# Substitutions in a nanobody against a calcineurin-like phosphoesterase

The target is a calcineurin-like phosphoesterase domain-containing protein from unclassified Candidatus Omnitrophota.

Target sequence: MIIGLISDSHGNIEYVKTIGRYFKDKAGVNLIVHLGDECDDADAINGLGIDIIKIPDVCSNYYHDPEIPNIIIKDIEGAKVLMTHSPQIPPECLSKDLKAVFYGHTHIARIEDKKGTLWVNPGHLREIDKRGNSASFAVVDINGGKLDARIIRYSDIT

Starting nanobody, numbered sequentially along its chain: DVQLVESGGGLVQAGGSLRLSCAASGFTFSSATMYWGRQAPGKGREWVSGISTRGGYIAYASSVKGRFTISRDNAKNTLYLQMNNLKPEDTALYYCVKANYNILVETGDEAGFGYWGQGTQVTVSS

In silico complex, binder last:
Amino acid sequence: MIIGLISDSHGNIEYVKTIGRYFKDKAGVNLIVHLGDECDDADAINGLGIDIIKIPDVCSNYYHDPEIPNIIIKDIEGAKVLMTHSPQIPPECLSKDLKAVFYGHTHIARIEDKKGTLWVNPGHLREIDKRGNSASFAVVDINGGKLDARIIRYSDIT
Amino acid sequence: DVQLVESGGGLVQAGGSLRLSCAASGFTFSSATMYWGRQAPGKGREWVSGISTRGGYIAYASSVKGRFTISRDNAKNTLYLQMNNLKPEDTALYYCVKANYNILVETGDEAGFGYWGQGTQVTVSS
Repeated sequence: MIIGLISDSHGNIEYVKTIGRYFKDKAGVNLIVHLGDECDDADAINGLGIDIIKIPDVCSNYYHDPEIPNIIIKDIEGAKVLMTHSPQIPPECLSKDLKAVFYGHTHIARIEDKKGTLWVNPGHLREIDKRGNSASFAVVDINGGKLDARIIRYSDIT
Repeated sequence: DVQLVESGGGLVQAGGSLRLSCAASGFTFSSATMYWGRQAPGKGREWVSGISTRGGYIAYASSVKGRFTISRDNAKNTLYLQMNNLKPEDTALYYCVKANYNILVETGDEAGFGYWGQGTQVTVSS
């Protein structure tokens, strides 16, 4: 299964659309996850025929709606994956068999192995970031319980 | 105090159907994510299905997907599990569970964090 990760899009719908076409046409993505801020920006790519998971950030109206999960834990191809916006996660959600955490919030694209758990932040999608970080997203291939994650700069697909 | 009372279990032939109910009290049912768990003889507890407060998010364990249907009636404070095409491996004590967090758990080896009812026995004979 191939997962497309985007986060912290801040209303930059054009970038979301361009990445969505890349996910469909080039990367063979089966699932798109928007990790928040603003998760509704992913509505711009609803028409791609790819399932989308949206995670709210704390400033979203959805964060206070009990209907909308703030954390999703899912088994994907034999890998237990946690999806959230904030990297501050209740300790009881961090089980020993957790293979990956997908998160956003910091605007810093990052792949880190922490005690056998792969932590992936796809970065942000702002056109101009005051911190100087380029816009980016991620693709994660999960097969047989093994994960291969890649950060892709937005400029590399335009 | 949280109370969860499961019913609708029983003995059924393989290929048969059962509908489980869970009567909930002692909390605001319409504000809680709910799920079904089960425990087969000699095994640990496992997650079966979950449903968000208004039903916009529904998930199933792979072993039951396409055969089981979770639903809720917030006006009646009741959670349901329709179980069709039952198999001997579905034999278990089935539990209604109230989640502690606004979290959706979709793994078969994690029961989630919450309050568990007393359970209702489902036995499927071959």

Every structure, and every effect on binding described here, is a computational estimate rather than a measurement.

## T33Y

Does T33Y make the nanobody stick better to the target? Yes, predicted binding improves.

In CDR1, T33 only grazes target P66. The longer tyrosine lies against target E67 and P69 and hydrogen-bonds to the E67 backbone. This apparently outweighs the loss of binder N102's hydrogen bonds to the backbone of target D65 and I68. The design becomes the parent sequence, on which further substitutions are made.

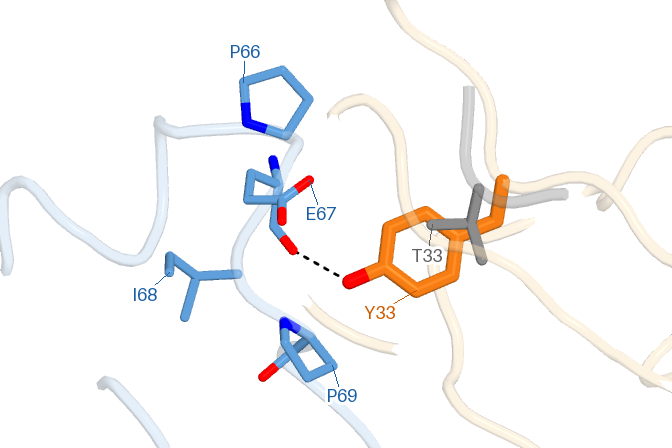
T33Y beside target P66, E67, I68 and P69, with the old side chain gray, the new one orange and target residues blue. Throughout, dashed lines are the polar contacts of just the one model drawn; only those that persist from model to model count as bonds in the text.

## T53V+Y57F+T107G

What does T53V+Y57F+T107G do to affinity? It raises predicted affinity, and all three substitutions join the parent sequence.

In CDR2, V53 gives up threonine's side-chain hydrogen bonds to target E67 but still rests on P66 and E67. F57 keeps tyrosine's contacts with target E67, I68 and P69, so both hydroxyls seem dispensable. In CDR3, G107 sheds packing against target I73, K74, D75 and K80. Target K80 trades a salt bridge with binder E110 for a hydrogen bond to the backbone of binder D109, and binder Y33 gains one to target P66. No single substitution can be credited.

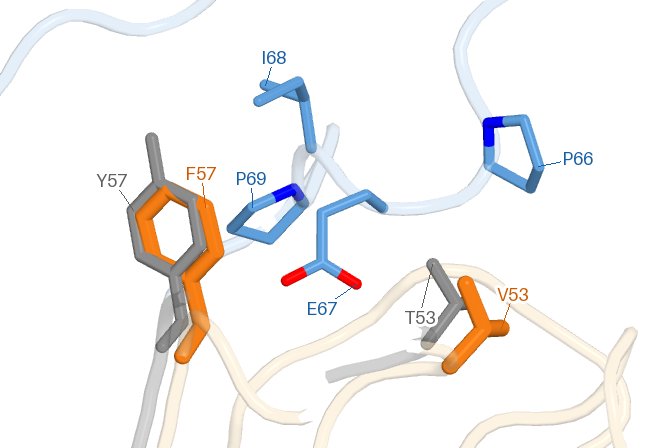
Y57F and T53V beside target P66, E67, I68 and P69.

## F57S+L104Y

Does F57S+L104Y give the target a stronger partner than the parent sequence? No, a far weaker one is predicted.

In the parent, F57 and CDR3's L104 both lean on target P69. Serine removes a ring from this patch while tyrosine adds bulk. Either could spoil the fit, but the complex is too uncertain to tell.

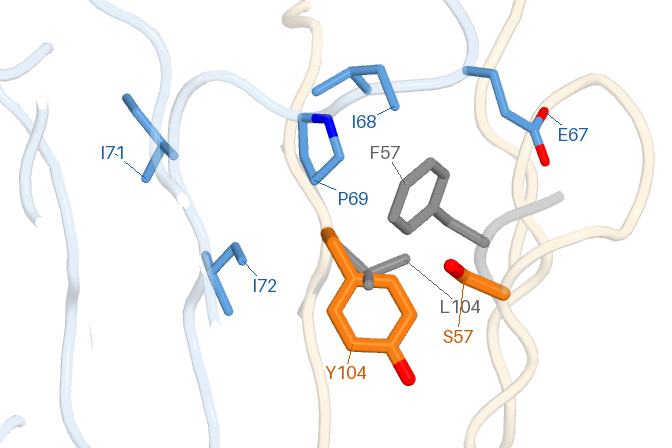
L104Y and F57S with target E67, I68, P69, I71 and I72.

## Y101F+L104Y

Does Y101F+L104Y do anything to binding at all? Yes, it greatly weakens predicted binding.

In CDR3, F101 lacks the hydroxyl that bonds to target E92 and also loses contact with C93. Y104 retains the backbone pairing with target I71 and I73 and adds contact with I72, but binder F57 leaves target I68. The missing hydroxyl, the extra bulk or both may be responsible.

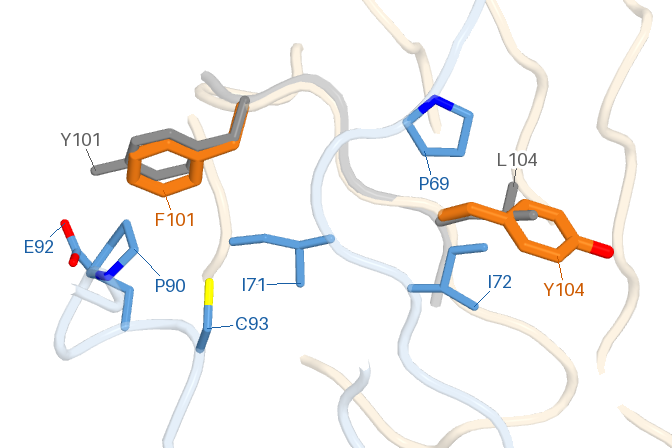
L104Y and Y101F with target P69, I71, I72, P90, E92 and C93.

## Y33L+S52A+G108N

Is binding impaired by Y33L+S52A+G108N? Yes, the prediction is severe impairment.

The parent's Y33 and CDR2 residue S52 both hydrogen-bond to target E67, which leucine and alanine side chains cannot do. G108 in CDR3 merely skirts target K80 and D97. Losing the hydroxyls is a plausible cause, though no reliable structure emerges to confirm it.

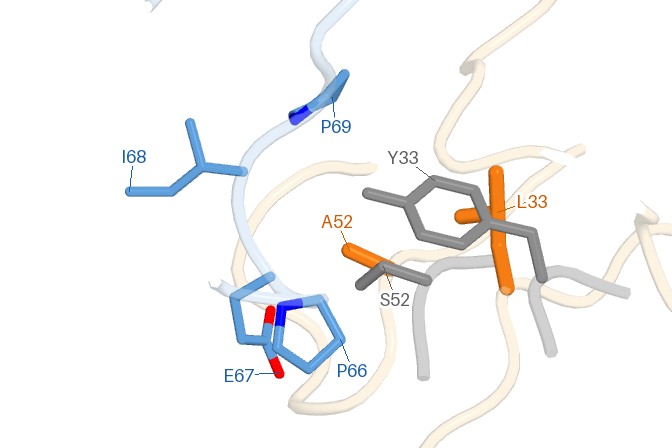
Y33L and S52A near target P66, E67, I68 and P69.

## G55D+Y101S+G112A

Does G55D+Y101S+G112A help the nanobody hold the target? No, computed binding is much worse, and the nanobody cannot be placed with confidence.

Serine is probably too short to replace Y101 against target P90, E92 and C93. G55D, in CDR2, may bring a repelling charge near target E67. G112A adds a methyl group where CDR3 brushes target E92.

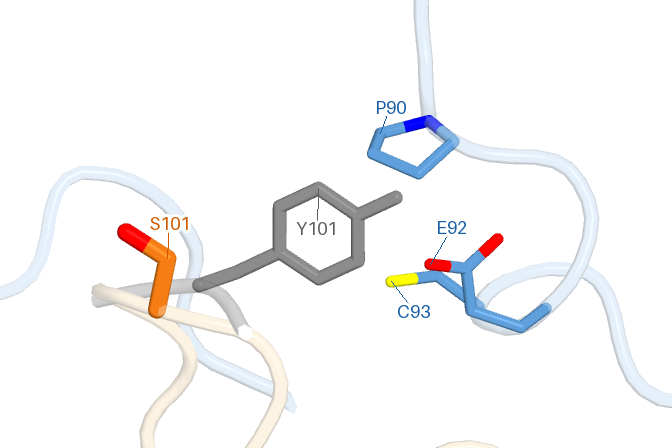
Y101S with target P90, E92 and C93.

## V53T+D109E+A111L

How does V53T+D109E+A111L affect affinity? It reduces expected affinity.

T53 recovers a hydrogen bond to target E67 but stops packing against it. In CDR3, E109 loses the backbone hydrogen bonds that D109 makes to target K80 and D97, and L111 loses alanine's contact with target S95. The restored bond seemingly cannot offset these losses.

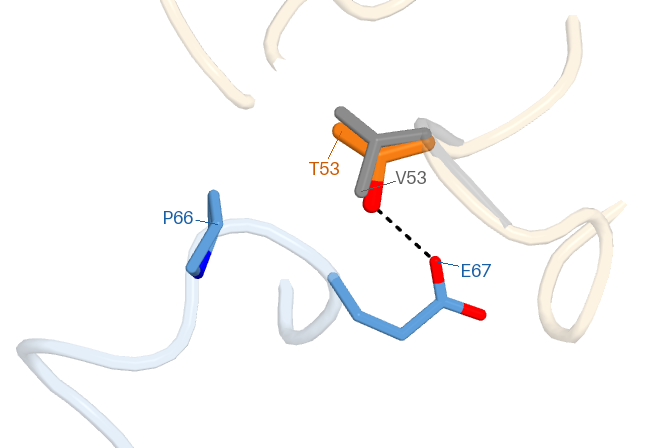
V53T beside target P66 and E67.

## I103M+L104M+F113L

Is the nanobody a stronger partner with I103M+L104M+F113L? No, it is modelled as a much weaker one.

All three lie in CDR3. M104 preserves leucine's contacts, but M103 loses target I73 and L113 no longer rests on target E92. Binder Y33 and F57 also lose packing against target E67. Since the replacements remain hydrophobic, shape appears to matter here.

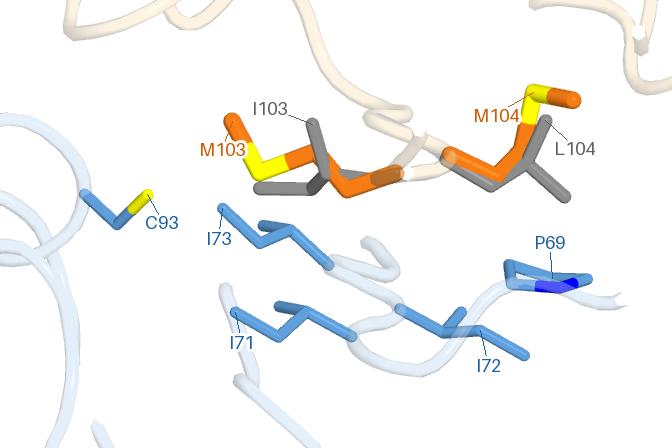
L104M and I103M with target P69, I71, I72, I73 and C93.

## A111L

Does A111L alone change binding? Yes, it weakens modelled binding.

Alanine sits against target S95, whereas leucine only skims I73, E92, C93 and S95. Hydrogen bonds from binder N102 to target P66 and from binder D109 to target K80 disappear. The larger side chain probably shifts the loop, which may also explain the decline with V53T+D109E+A111L.

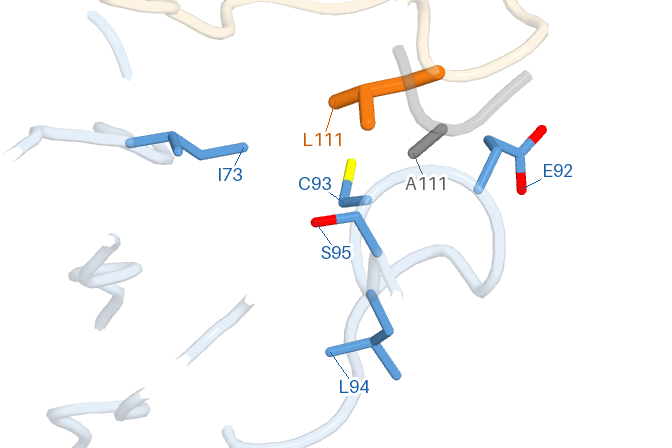
A111L among target I73, E92, C93, L94 and S95.

## G56V+Y101W+G112K

Does G56V+Y101W+G112K impair binding? Yes, predicted binding falls sharply.

The backbone of G56 in CDR2 hydrogen-bonds to target E67, and valine may distort that turn. Tryptophan lacks the Y101 hydroxyl that engages target E92, and K112 adds bulk nearby. Without a dependable model of the complex, these explanations remain conjecture.

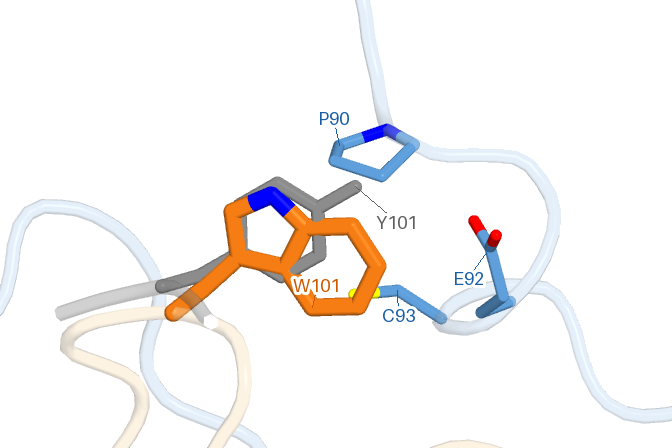
Y101W with target P90, E92 and C93.

## Y101R

Does Y101R make the nanobody bind more tightly? No, binding is predicted to be far worse.

Arginine forms a salt bridge with target E92 and still contacts P90, but loses the ring's packing on E92 and C93. Binder N102 also loses its hydrogen bonds to target P66 and N70, and binder I103 leaves target I73. Complementary charge apparently cannot replace tyrosine's shape and hydroxyl, a reading consistent with the designs containing F101, S101 and W101.

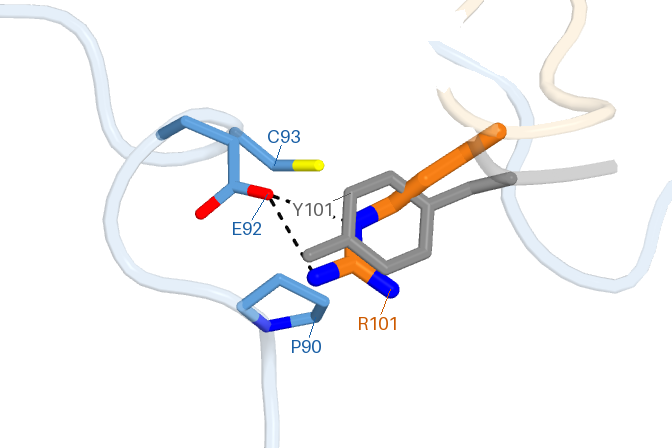
Y101R with target P90, E92 and C93.

## G55W+G107D+D109S

What happens to affinity with G55W+G107D+D109S? Computed affinity drops steeply.

In the parent, G55 lies at the edge of target E67 and G107 at the edge of target K80, so larger residues might crowd or reshape their loops. S109 removes a negative charge near target D97, but may sacrifice aspartate's packing there. The new arrangement is too uncertain to separate these effects.

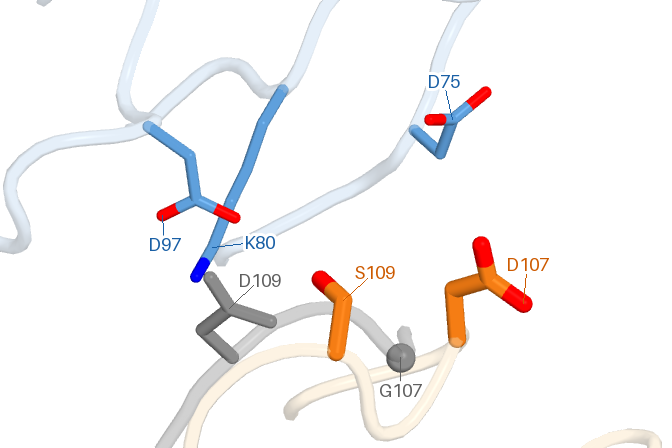
D109S and G107D near target D75, K80 and D97.

## A32Y+N102S

Does A32Y+N102S offer the target a stronger partner? Yes, a stronger one is predicted, and both substitutions enter the parent sequence.

Position 32 in CDR1 makes no lasting target contact as either residue. In CDR3, S102 keeps asparagine's hydrogen bonds to the backbone of target P66 and N70 but no longer packs against P66. Binder Y33 also loses its bond to target P66. These contacts do not explain the gain.

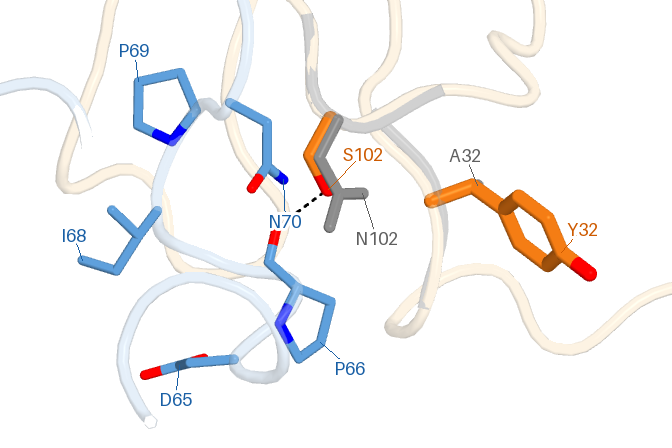
N102S and A32Y with target D65, P66, I68, P69 and N70.

## R54F+F113W

Does R54F+F113W have any effect on binding? Yes, it is expected to weaken it greatly.

R54 in CDR2 forms a salt bridge with target D65, which phenylalanine cannot supply. W113 enlarges the ring that rests on target E92. No trustworthy structure shows which matters more.

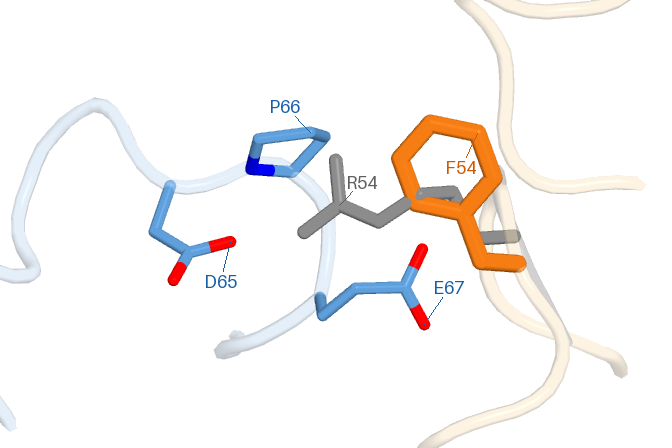
R54F beside target D65, P66 and E67.

## G108Y+F113K

Is binding harmed by G108Y+F113K? Yes, the computed loss is large.

Y108 adds a ring that makes only glancing contact with target I73, K74 and K80. K113 lies against target E92, as phenylalanine does, without forming a salt bridge, and binder Y101 loses target C93. The pair may disturb CDR3 while gaining little in return.

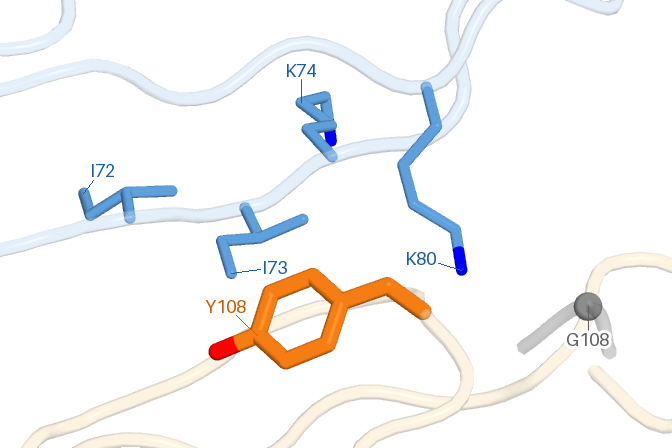
G108Y near target I72, I73, K74 and K80, with the old binder overlaid on the new pose.

## What this target wants from a binder

The best design carries A32Y+T33Y+T53V+Y57F+N102S+T107G. Its interface is confidently modelled, and its predicted binding is far better than the starting nanobody's.

Final sequence: DVQLVESGGGLVQAGGSLRLSCAASGFTFSSYYMYWGRQAPGKGREWVSGISVRGGFIAYASSVKGRFTISRDNAKNTLYLQMNNLKPEDTALYYCVKANYSILVEGGDEAGFGYWGQGTQVTVSS

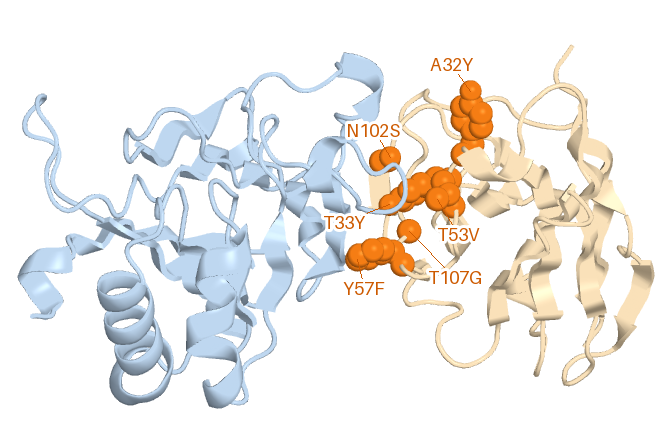
The final complex, with the target pale blue, the binder pale orange and side chains that differ from the start as orange spheres.

At the target's D65–P69 loop, the predictions favor a binder with tyrosine at 33, nonpolar packing at 53 and 57, and arginine at 54 facing target D65. Binder S52 and the G56 backbone supply hydrogen bonds to target E67.

Along the target's I71–D75 strand, they favor backbone pairing through binder L104 and E106, branched hydrophobic side chains at 103 and 104, and retention of E106's salt bridge to target K74. Around target P90–S95, they favor tyrosine at binder position 101, a small alanine at 111 and phenylalanine at 113.

The evidence is clearest at 33, 101 and 111, where substitutions are tested alone. The predictions discourage trading Y101's ring for charge, enlarging A111 and, less certainly, replacing the glycines at binder positions 55, 56, 107, 108 and 112.